User: Here is the target, a PEBP-like protein from leotiomyceta, possibly just one domain of it: MPAQAVSTALAALEEDPSKALGLSFAKNANIQPGQFIPRADALSAPTLSLPTSTTSPSQTYLVICLDLDPPFASFPFAGPINHWLQSAFRLSPPSSSSPSSANNNLITTDPFIINYFRPGPPPGAGPHRYLFLLYEQPENFDVKDHAPKDGKEVGVLPRIRWDLEGWERRVGVGGVVAANWFRSK
And here is the starting nanobody: QVQLVESGGGLVQAGGSLRLSCAASGRGFIIITMGWFRQAPGKERDIVAAIEMPTGDTYYADSVKGRFTISRDNAKNTVYLQMNSLKPEDTAVYYCNAIYVDLRSDSFGTSWGQGTQVTVSS

Predicted complex (target, then binder):
């Protein structure tokens, strides 16, 4: 059974795609839910933006990226695989060259908790679904309690069969506040 | 690299049975899934059955449910496909597949066998 947050986020996006979390890669701006993105266009983490203006400009966010379909969509026994966990996203300050321009772009200076891992379905697989979930960061969250102490990139084994519901409970996040997804191969 | 050695294919009359075997070998790997795919002439390679090696959880394509059984022997890193009530449409080259973690490079790997022909005559 998929985690409740995954099922809820996918259903909400189908009902109203205009509230999708903003995702952009250099060659693929404003990714729509379910859009196909070649793996070569997703080698580095996407730029994130809030789907609507916020009344809480100091709010910080956590992001998780999950591959829902490994190794194959017809038997996704290794799934979900955690492809990214990053904290302390916040609204980007206005540019000094364009200080009046409104934007909903999110930036972070925190170290990764789980470094971004590009899409990589195995040969012979069809496209996998890569789901991004945005959460409000709890005030008691400290990245030092979660990030690798040595700063080394996270291996494959801790990412497999990611226990999203367990993580949500341990960190104390609320419900997902925005989501989006793309297919990649 | 994980190497896969397949055996057990052949020619059989409709209604008959065959048992395929696939043994995985190599050091420094953790096998996550093993399974069987098949490819008929002019068709794409399709999944037949798969098993998650640590748990024994199985999957079967609808076309083979109730006729085929996948099983594992974790001590030997080996999977078996028992194929009963064979039909002419089961004729294909059957490929063993493994998905694994390579502990030295800390990455996923995929291996395929060379394939074994299964021919079901009417």
């Amino acid at each position: 059974m998929p985690a409740q947050a995954v099922s809820t986020a996918l259903a909400a996006l189908e009902e109203d795609p205009s509230k999708a979390l903003g995702l952009s890669f250099a060659k693929n701006a404003n990714i729509q839910p379910g859009q196909f993105i070649p793996r070569a266009d997703a080698l580095s983490a996407p730029t994130l933006s809030l789907p609507t203006s916020t009344t809480s400009p100091s709010q910080t966010y956590l992001v998780i990226c999950l591959d829902l379909d490994p190794p194959f969509a017809s038997f996704p026994f290794a799934g979900p695989i955690n492809h990214w966990l990053q904290s302390a996203f916040r609204l980007s300050p206005p540019s000094s060259s364009s200080p009046s321009s409104a934007n909903n772009n999110l930036i972070t200076t925190d170290p990764f908790i789980i470094n971004y891992f590009r899409p990589g379905p195995p040969p012979g697989a069809g496209p996998h679904r890569y789901l991004f979930l945005l959460y409000e960061q709890p005030e008691n969250f400290d990245v030092k309690d979660h990030a690798p102490k040595d700063g080394k990139e996270v291996g494959v084994l801790p990412r497999i069969r990611w226990d999203l519901e367990g993580w949500e409970r341990r960190v104390g996040v609320g419900g997902v506040v925005a989501a989006n997804w793309f297919r990649s191969k | 690299q994980v190497q896969l050695v397949e055996s057990g294919g052949g020619l059989v009359q409709a209604g008959g049975s065959l048992r395929l075997s696939c043994a995985a070998s190599g050091r420094g790997f953790i096998i996550i899934t093993m399974g069987w795919f098949r490819q008929a002439p002019g068709k794409e390679r399709d999944i037949v059955a798969a098993i998650e090696m640590p748990t024994g959880d199985t999957y079967y394509a609808d076309s083979v449910k109730g006729r085929f059984t996948i099983s594992r022997d974790n001590a030997k890193n080996t999977v078996y496909l028992q194929m009963n009530s064979l039909k002419p449409e089961d004729t294909a080259v059957y490929y063993c597949n493994a998905i694994y973690v390579d502990l030295r490079s800390d990455s996923f790997g995929t291996s395929w066998g060379q394939g074994t022909q299964v021919t079901v005559s009417s």
Where do they meet?

Reply: The site is mostly target loops, including P71, F72, S74, F75, F77, P122, P123, G155, V156, I160 and R161, with strand residue I81 and helix residue L157. The nanobody's CDR1, CDR2 and framework mainly cover the phenylalanines, while CDR3 spans from P71 to I160. Numbering runs sequentially along each chain, without an antibody scheme. All structures and effects of replacements are computed, not measured.

User: Should T110Q in the nanobody be avoided?

Reply: No, it is predicted to boost binding. In CDR3, T110 rests against the target's P122, whereas the longer glutamine hydrogen bonds to the backbone of P123. That reach probably helps, and the binder's T33 also gains contact with the target's P71. This mutant becomes the working design.

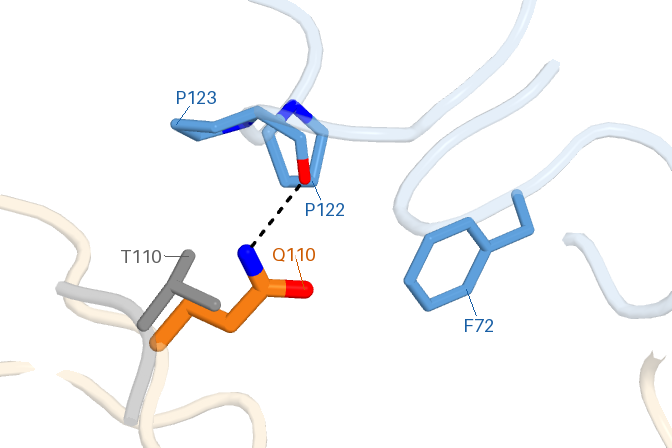
T110Q near the target's F72, P122 and P123, with the old side chain gray, the new one orange and target residues blue. Dashes in these pictures mark polar contacts in a single prediction; the text counts only contacts that most of the models share.

User: Tell me whether F108L gains or loses affinity.

Reply: It loses a great deal of predicted affinity. F108, in CDR3, sits against the target's hydrophobic I81, V156 and I160. With leucine, no reliable pose emerges, so I can only infer that the smaller side chain fills this patch poorly. F108 stays.

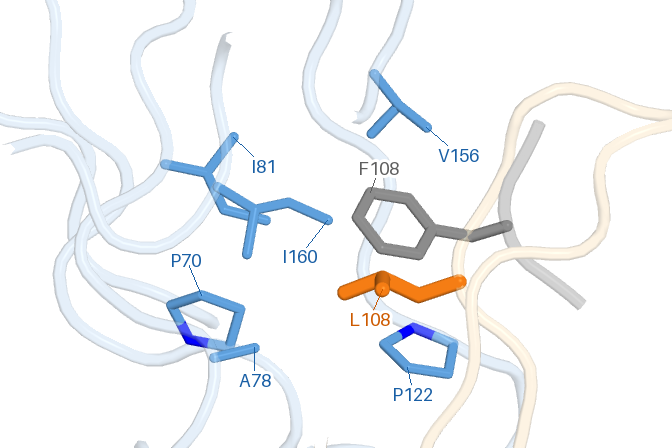
F108L with the target's I81, V156, I160 and nearby residues.

User: Predict the outcome of P54K on complex formation.

Reply: Complex formation is predicted to be favoured. P54, in CDR2, only grazes the target's R161, and lysine finds no lasting partner. Elsewhere, the binder's I32 gains the target's I160, while its T33 and I47 lose F77 and F75 respectively. Removing proline may let the loop settle differently, but the contacts offer no clear explanation. The working design now carries T110Q/P54K.

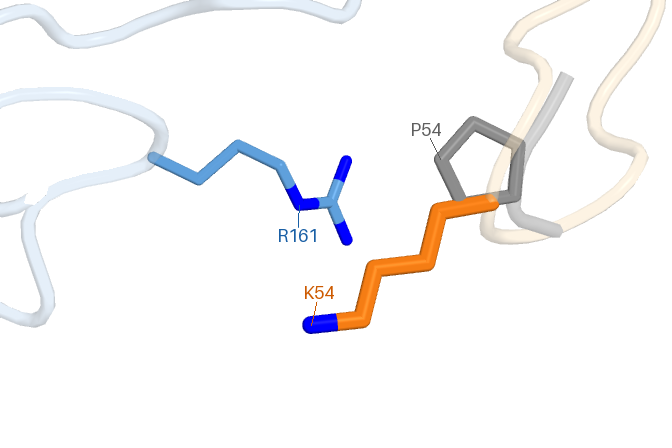
P54K beside the target's R161.

User: Is F108I better, worse or the same as the working design?

Reply: Much worse, by prediction. Isoleucine keeps the target's V156 but loses I81 and I160. Hydrophobicity alone seems insufficient without the ring's breadth, so F108 remains.

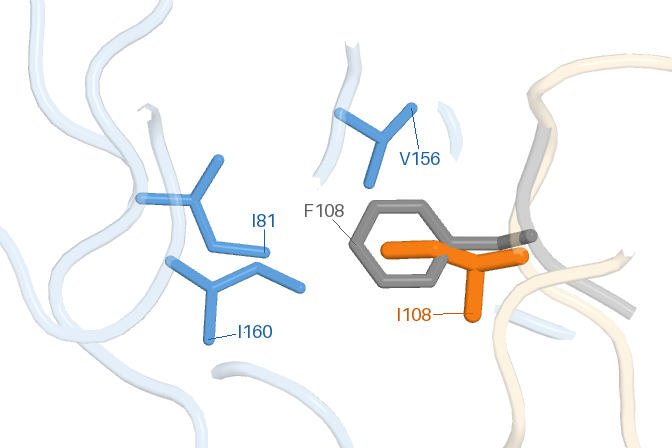
F108I with the target's I81, V156 and I160.

User: Should A50S be avoided?

Reply: Yes, predicted binding drops sharply. Alanine and serine at this CDR2 position both touch the target's F75, so no lost contact explains it. Perhaps a hydroxyl is costly to bury against an aromatic ring. A50 is kept.

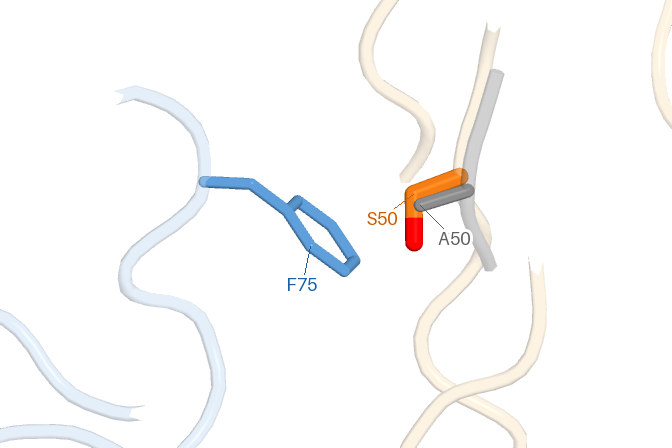
A50S against the target's F75.

User: Does F108D/Q110I gain or lose affinity?

Reply: It loses heavily in the prediction, and no dependable pose forms. Aspartate replaces the ring facing the target's I81, V156 and I160 with a charge, and isoleucine's side chain cannot make glutamine's hydrogen bond to P123. Either could hurt, and their shares cannot be separated. Neither is kept.

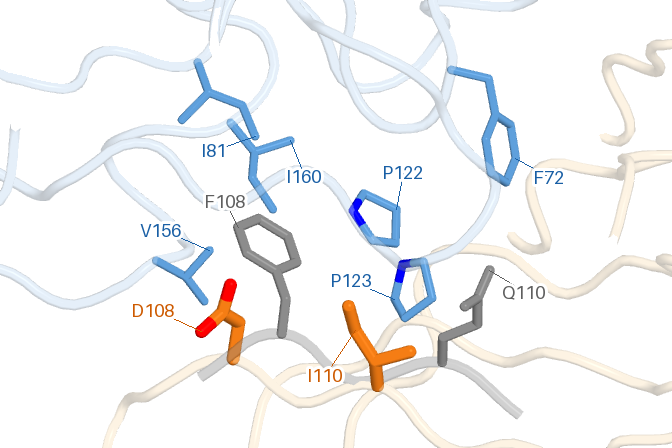
F108D/Q110I with the target's I81, P122, P123, V156 and I160.

User: What does N97H do to complex formation?

Reply: It is predicted to disfavour it. N97, in CDR3, by now only brushes the target's F72, while histidine lies against P71. The binder's T33 trades P71 and F75 for F77, its E52 loses F77, and its F37 and I47 gain F75. The bulkier ring may push the interface into a poorer arrangement. N97 stays.

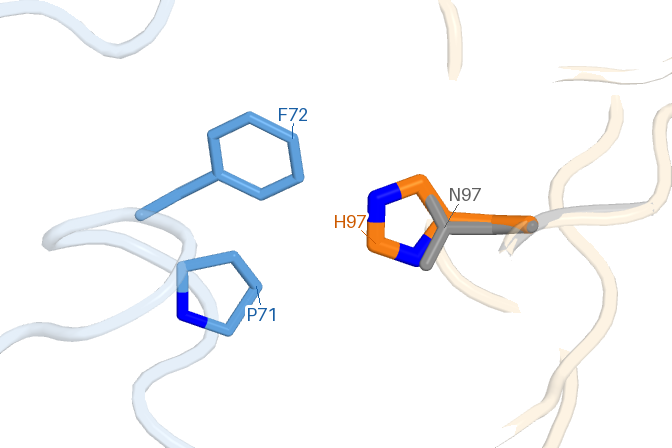
N97H near the target's P71 and F72, with the old binder overlaid on the new pose.

User: Is N97K better, worse or the same?

Reply: It is predicted to be far worse. Lysine makes fuller contact with the target's F72, but the binder's F37 loses F72, its I99 loses P122, and Q110 loses its hydrogen bond to P123. A long, charged side chain seems to disturb its neighbours here, so it is dropped.

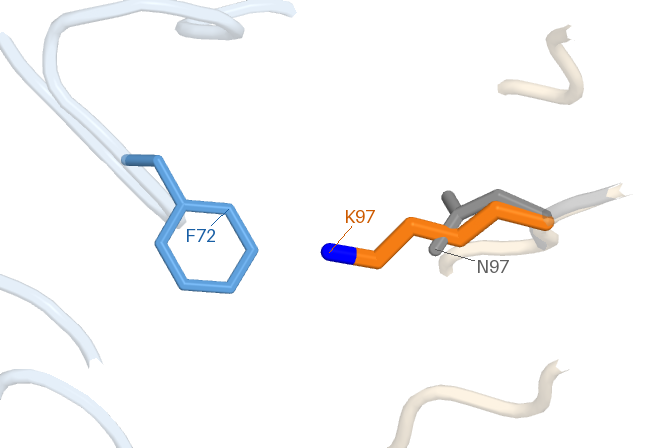
N97K beside the target's F72, with the old binder overlaid on the new pose.

User: Should L103D be avoided?

Reply: Yes, expected binding falls steeply. L103, in CDR3, just skims the target's L157, and aspartate holds no contact. The binder's I32 loses I160, though its I47 and Y59 gain F75 and F77 respectively. These shifts hardly explain so large a drop; leucine might support the loop's shape, or a charge might suit this surface poorly. L103 is retained.

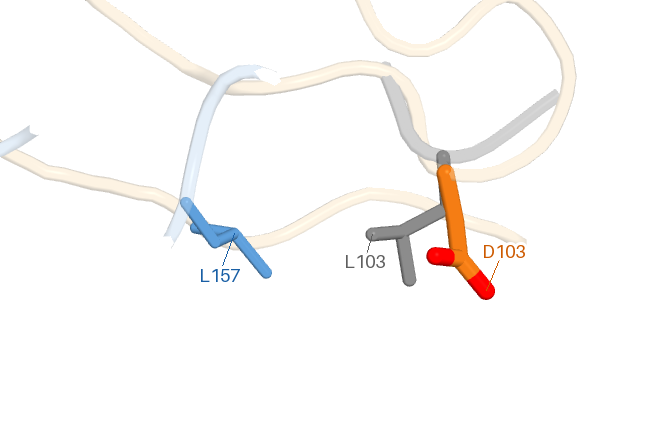
L103D near the target's L157.

User: Tell me whether N97D/F108L gains or loses affinity.

Reply: It loses much of its predicted affinity. Aspartate grazes the target's F72 as asparagine does, while leucine only skims I81 and V156 and misses I160. The binder's I99 also loses F72 and P122, among other shifts. F108L is damaging alone in an earlier background and could account for this, leaving N97D's effect unclear. Neither carries forward.

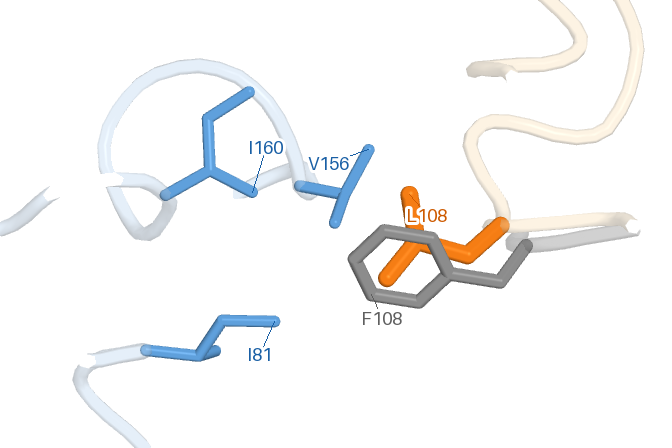
F108L, from the double mutant, with the target's I81, V156 and I160.

User: Predict how N97E/L103I affects complex formation.

Reply: Complex formation is predicted to be strongly disfavoured. Glutamate presses against the target's F72, which the binder's I99 loses, and isoleucine gives up leucine's faint touch on L157. A charge crowding F72 is plausibly harmful, but neither replacement is tested alone. The working design is unchanged.

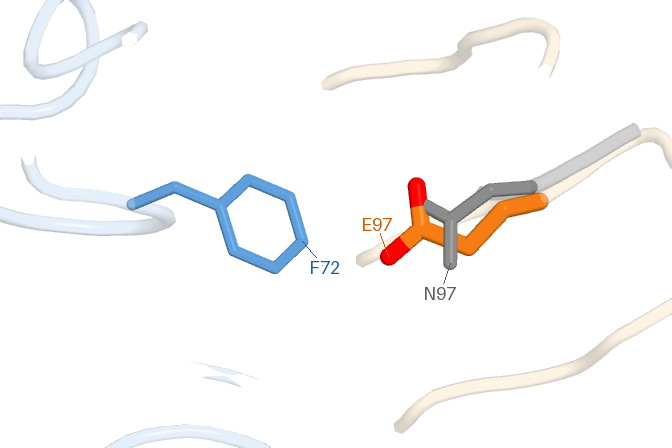
N97E, from the double mutant, beside the target's F72.

User: How does D106E/F108L compare with the working design?

Reply: It is computed to be much worse. D106, in CDR3, touches the target's G155 and hydrogen bonds to the backbone of V156; glutamate shows only a backbone-to-backbone bond with V156. Leucine makes only faint contact with I81, V156 and I160. The binder's E52 gains R161, but its I30 loses L157 and Q110 loses its bond to P123. With F108L present, D106E cannot be judged separately. Both are discarded.

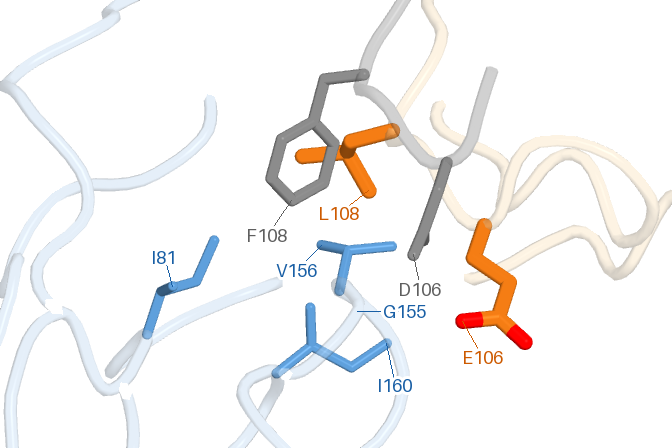
D106E/F108L with the target's I81, G155, V156 and I160.

User: Should F108Y be avoided?

Reply: Yes, modelled binding drops a long way. Tyrosine keeps the target's I81, V156 and I160, and the binder's I47 and Y59 even gain F75 and F77, so the contacts do not explain the loss. The added hydroxyl may be too bulky or polar for this patch. Phenylalanine stays.

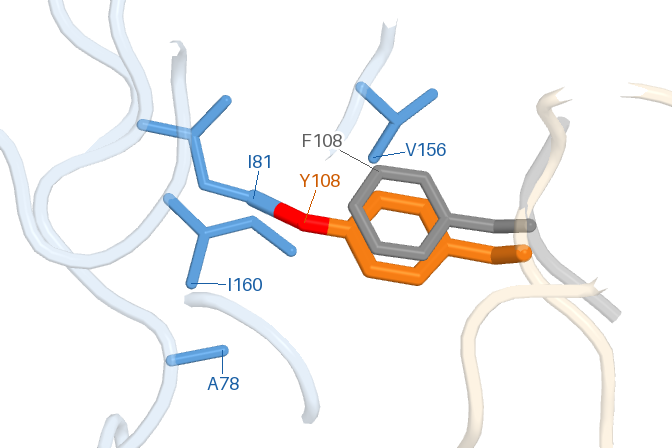
F108Y with the target's A78, I81, V156 and I160.

User: Does S105L gain or lose affinity?

Reply: Neither; predicted affinity is about the same. Neither serine nor leucine at this CDR3 position holds a contact with the target, so the added hydrophobic surface presumably goes unused. S105 remains.

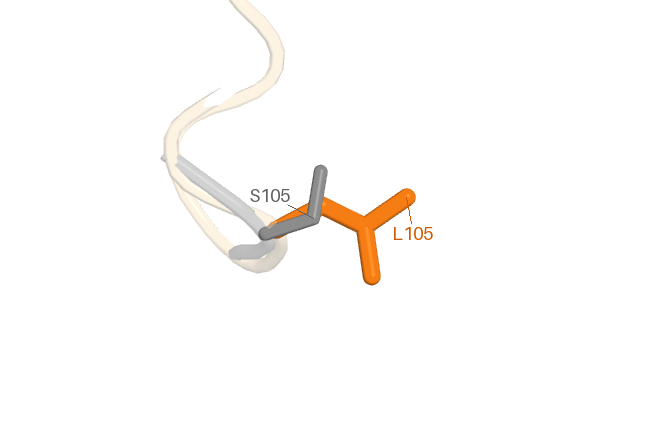
S105L, with no target residue close enough to draw.

User: What is the outlook for complex formation with Q110P?

Reply: It is predicted to be strongly disfavoured. Proline lies against the target's F72 and P122 but gives up the hydrogen bond to P123. Some contacts appear, including the binder's W112 with F72, while its T33, D57 and Y59 lose P71, F77 and S74 respectively. The missing bond and proline's rigid backbone may both contribute. Q110 is kept.

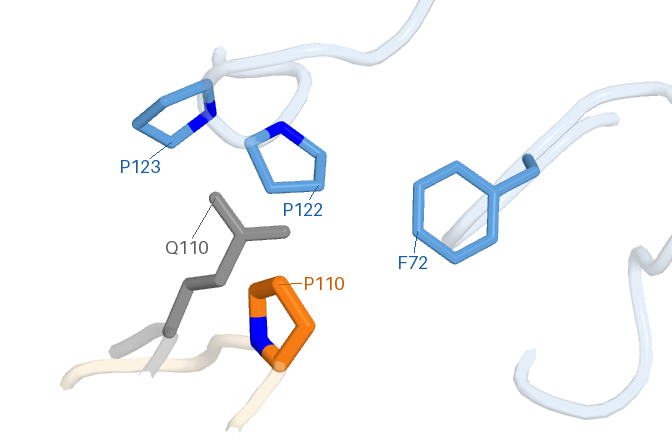
Q110P with the target's F72, P122 and P123.

User: Is G28N/E52D better, worse or the same?

Reply: Better, according to the prediction. Position 28, in CDR1, has no stable target contact before or after. In CDR2, E52 touches the target's F77 but no longer has its starting salt bridge with R161; the shorter aspartate makes both contacts. The binder's T33 swaps F75 for F77, its I32 gains A78 and its I47 regains F75. The salt bridge is a plausible cause, though neither replacement is isolated. Both join the working design.

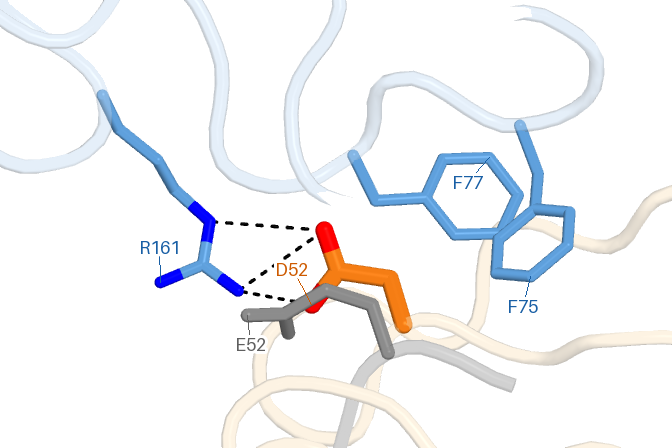
E52D, from the double mutant, with the target's F75, F77 and R161.

User: Should I99R be avoided?

Reply: Yes, predicted binding drops. I99, in CDR3, nestles against the target's P71, F72 and P122. Arginine keeps both prolines but loses F72, suggesting that a compact hydrophobic side chain suits these rings better. I99 stays.

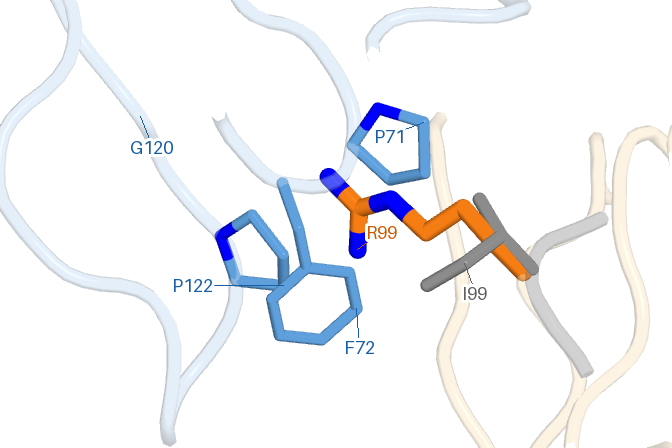
I99R with the target's P71, F72, G120 and P122.

User: Tell me whether S107T gains or loses affinity.

Reply: Neither; expected affinity is essentially unchanged. Both residues at this CDR3 position only brush the target's V156, so the extra methyl apparently adds little. S107 is retained.

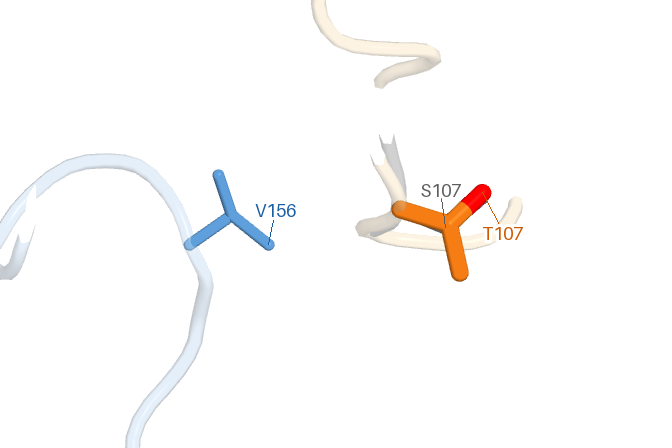
S107T near the target's V156.

User: Which design is best overall?

Reply: The one carrying G28N/E52D/P54K/T110Q, which has a confidently modelled interface and is predicted to bind far better than the start: QVQLVESGGGLVQAGGSLRLSCAASGRNFIIITMGWFRQAPGKERDIVAAIDMKTGDTYYADSVKGRFTISRDNAKNTVYLQMNSLKPEDTAVYYCNAIYVDLRSDSFGQSWGQGTQVTVSS

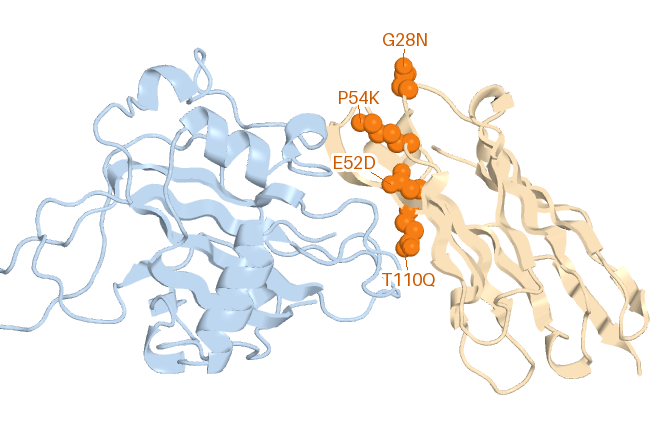
The final complex, with the target pale blue, the binder pale orange and side chains that differ from the start as orange spheres.

User: What does this target want from a binder?

Reply: The predictions favour a close hydrophobic fit. Phenylalanine at binder position 108 suits the target's I81, V156 and I160, while leucine, isoleucine and tyrosine all fare much worse. Isoleucine at 99 covers the target's P71, F72 and P122, and a small, nonpolar alanine at 50 suits F75. The binder's I30, I32, T33, F37, I47, D57, Y59 and V101 complete the packing, though none is varied.

Among polar contacts, the predictions favour glutamine at binder position 110, reaching the target's P123 backbone, and aspartate at 52, pairing with R161, though that gain is shared with G28N. The binder's D106 also bonds to the V156 backbone. Lysine beats proline at 54 for unclear reasons, since it ends up against the like-charged R161.

The predictions argue against bulkier or charged residues at binder position 97, serine at 50, arginine at 99, aspartate at 103 and proline at 110. The replacements at 105 and 107 make little difference. Added contacts alone are a poor guide here, so the predictions favour preserving the hydrophobic fit and placing polar groups where they have a partner.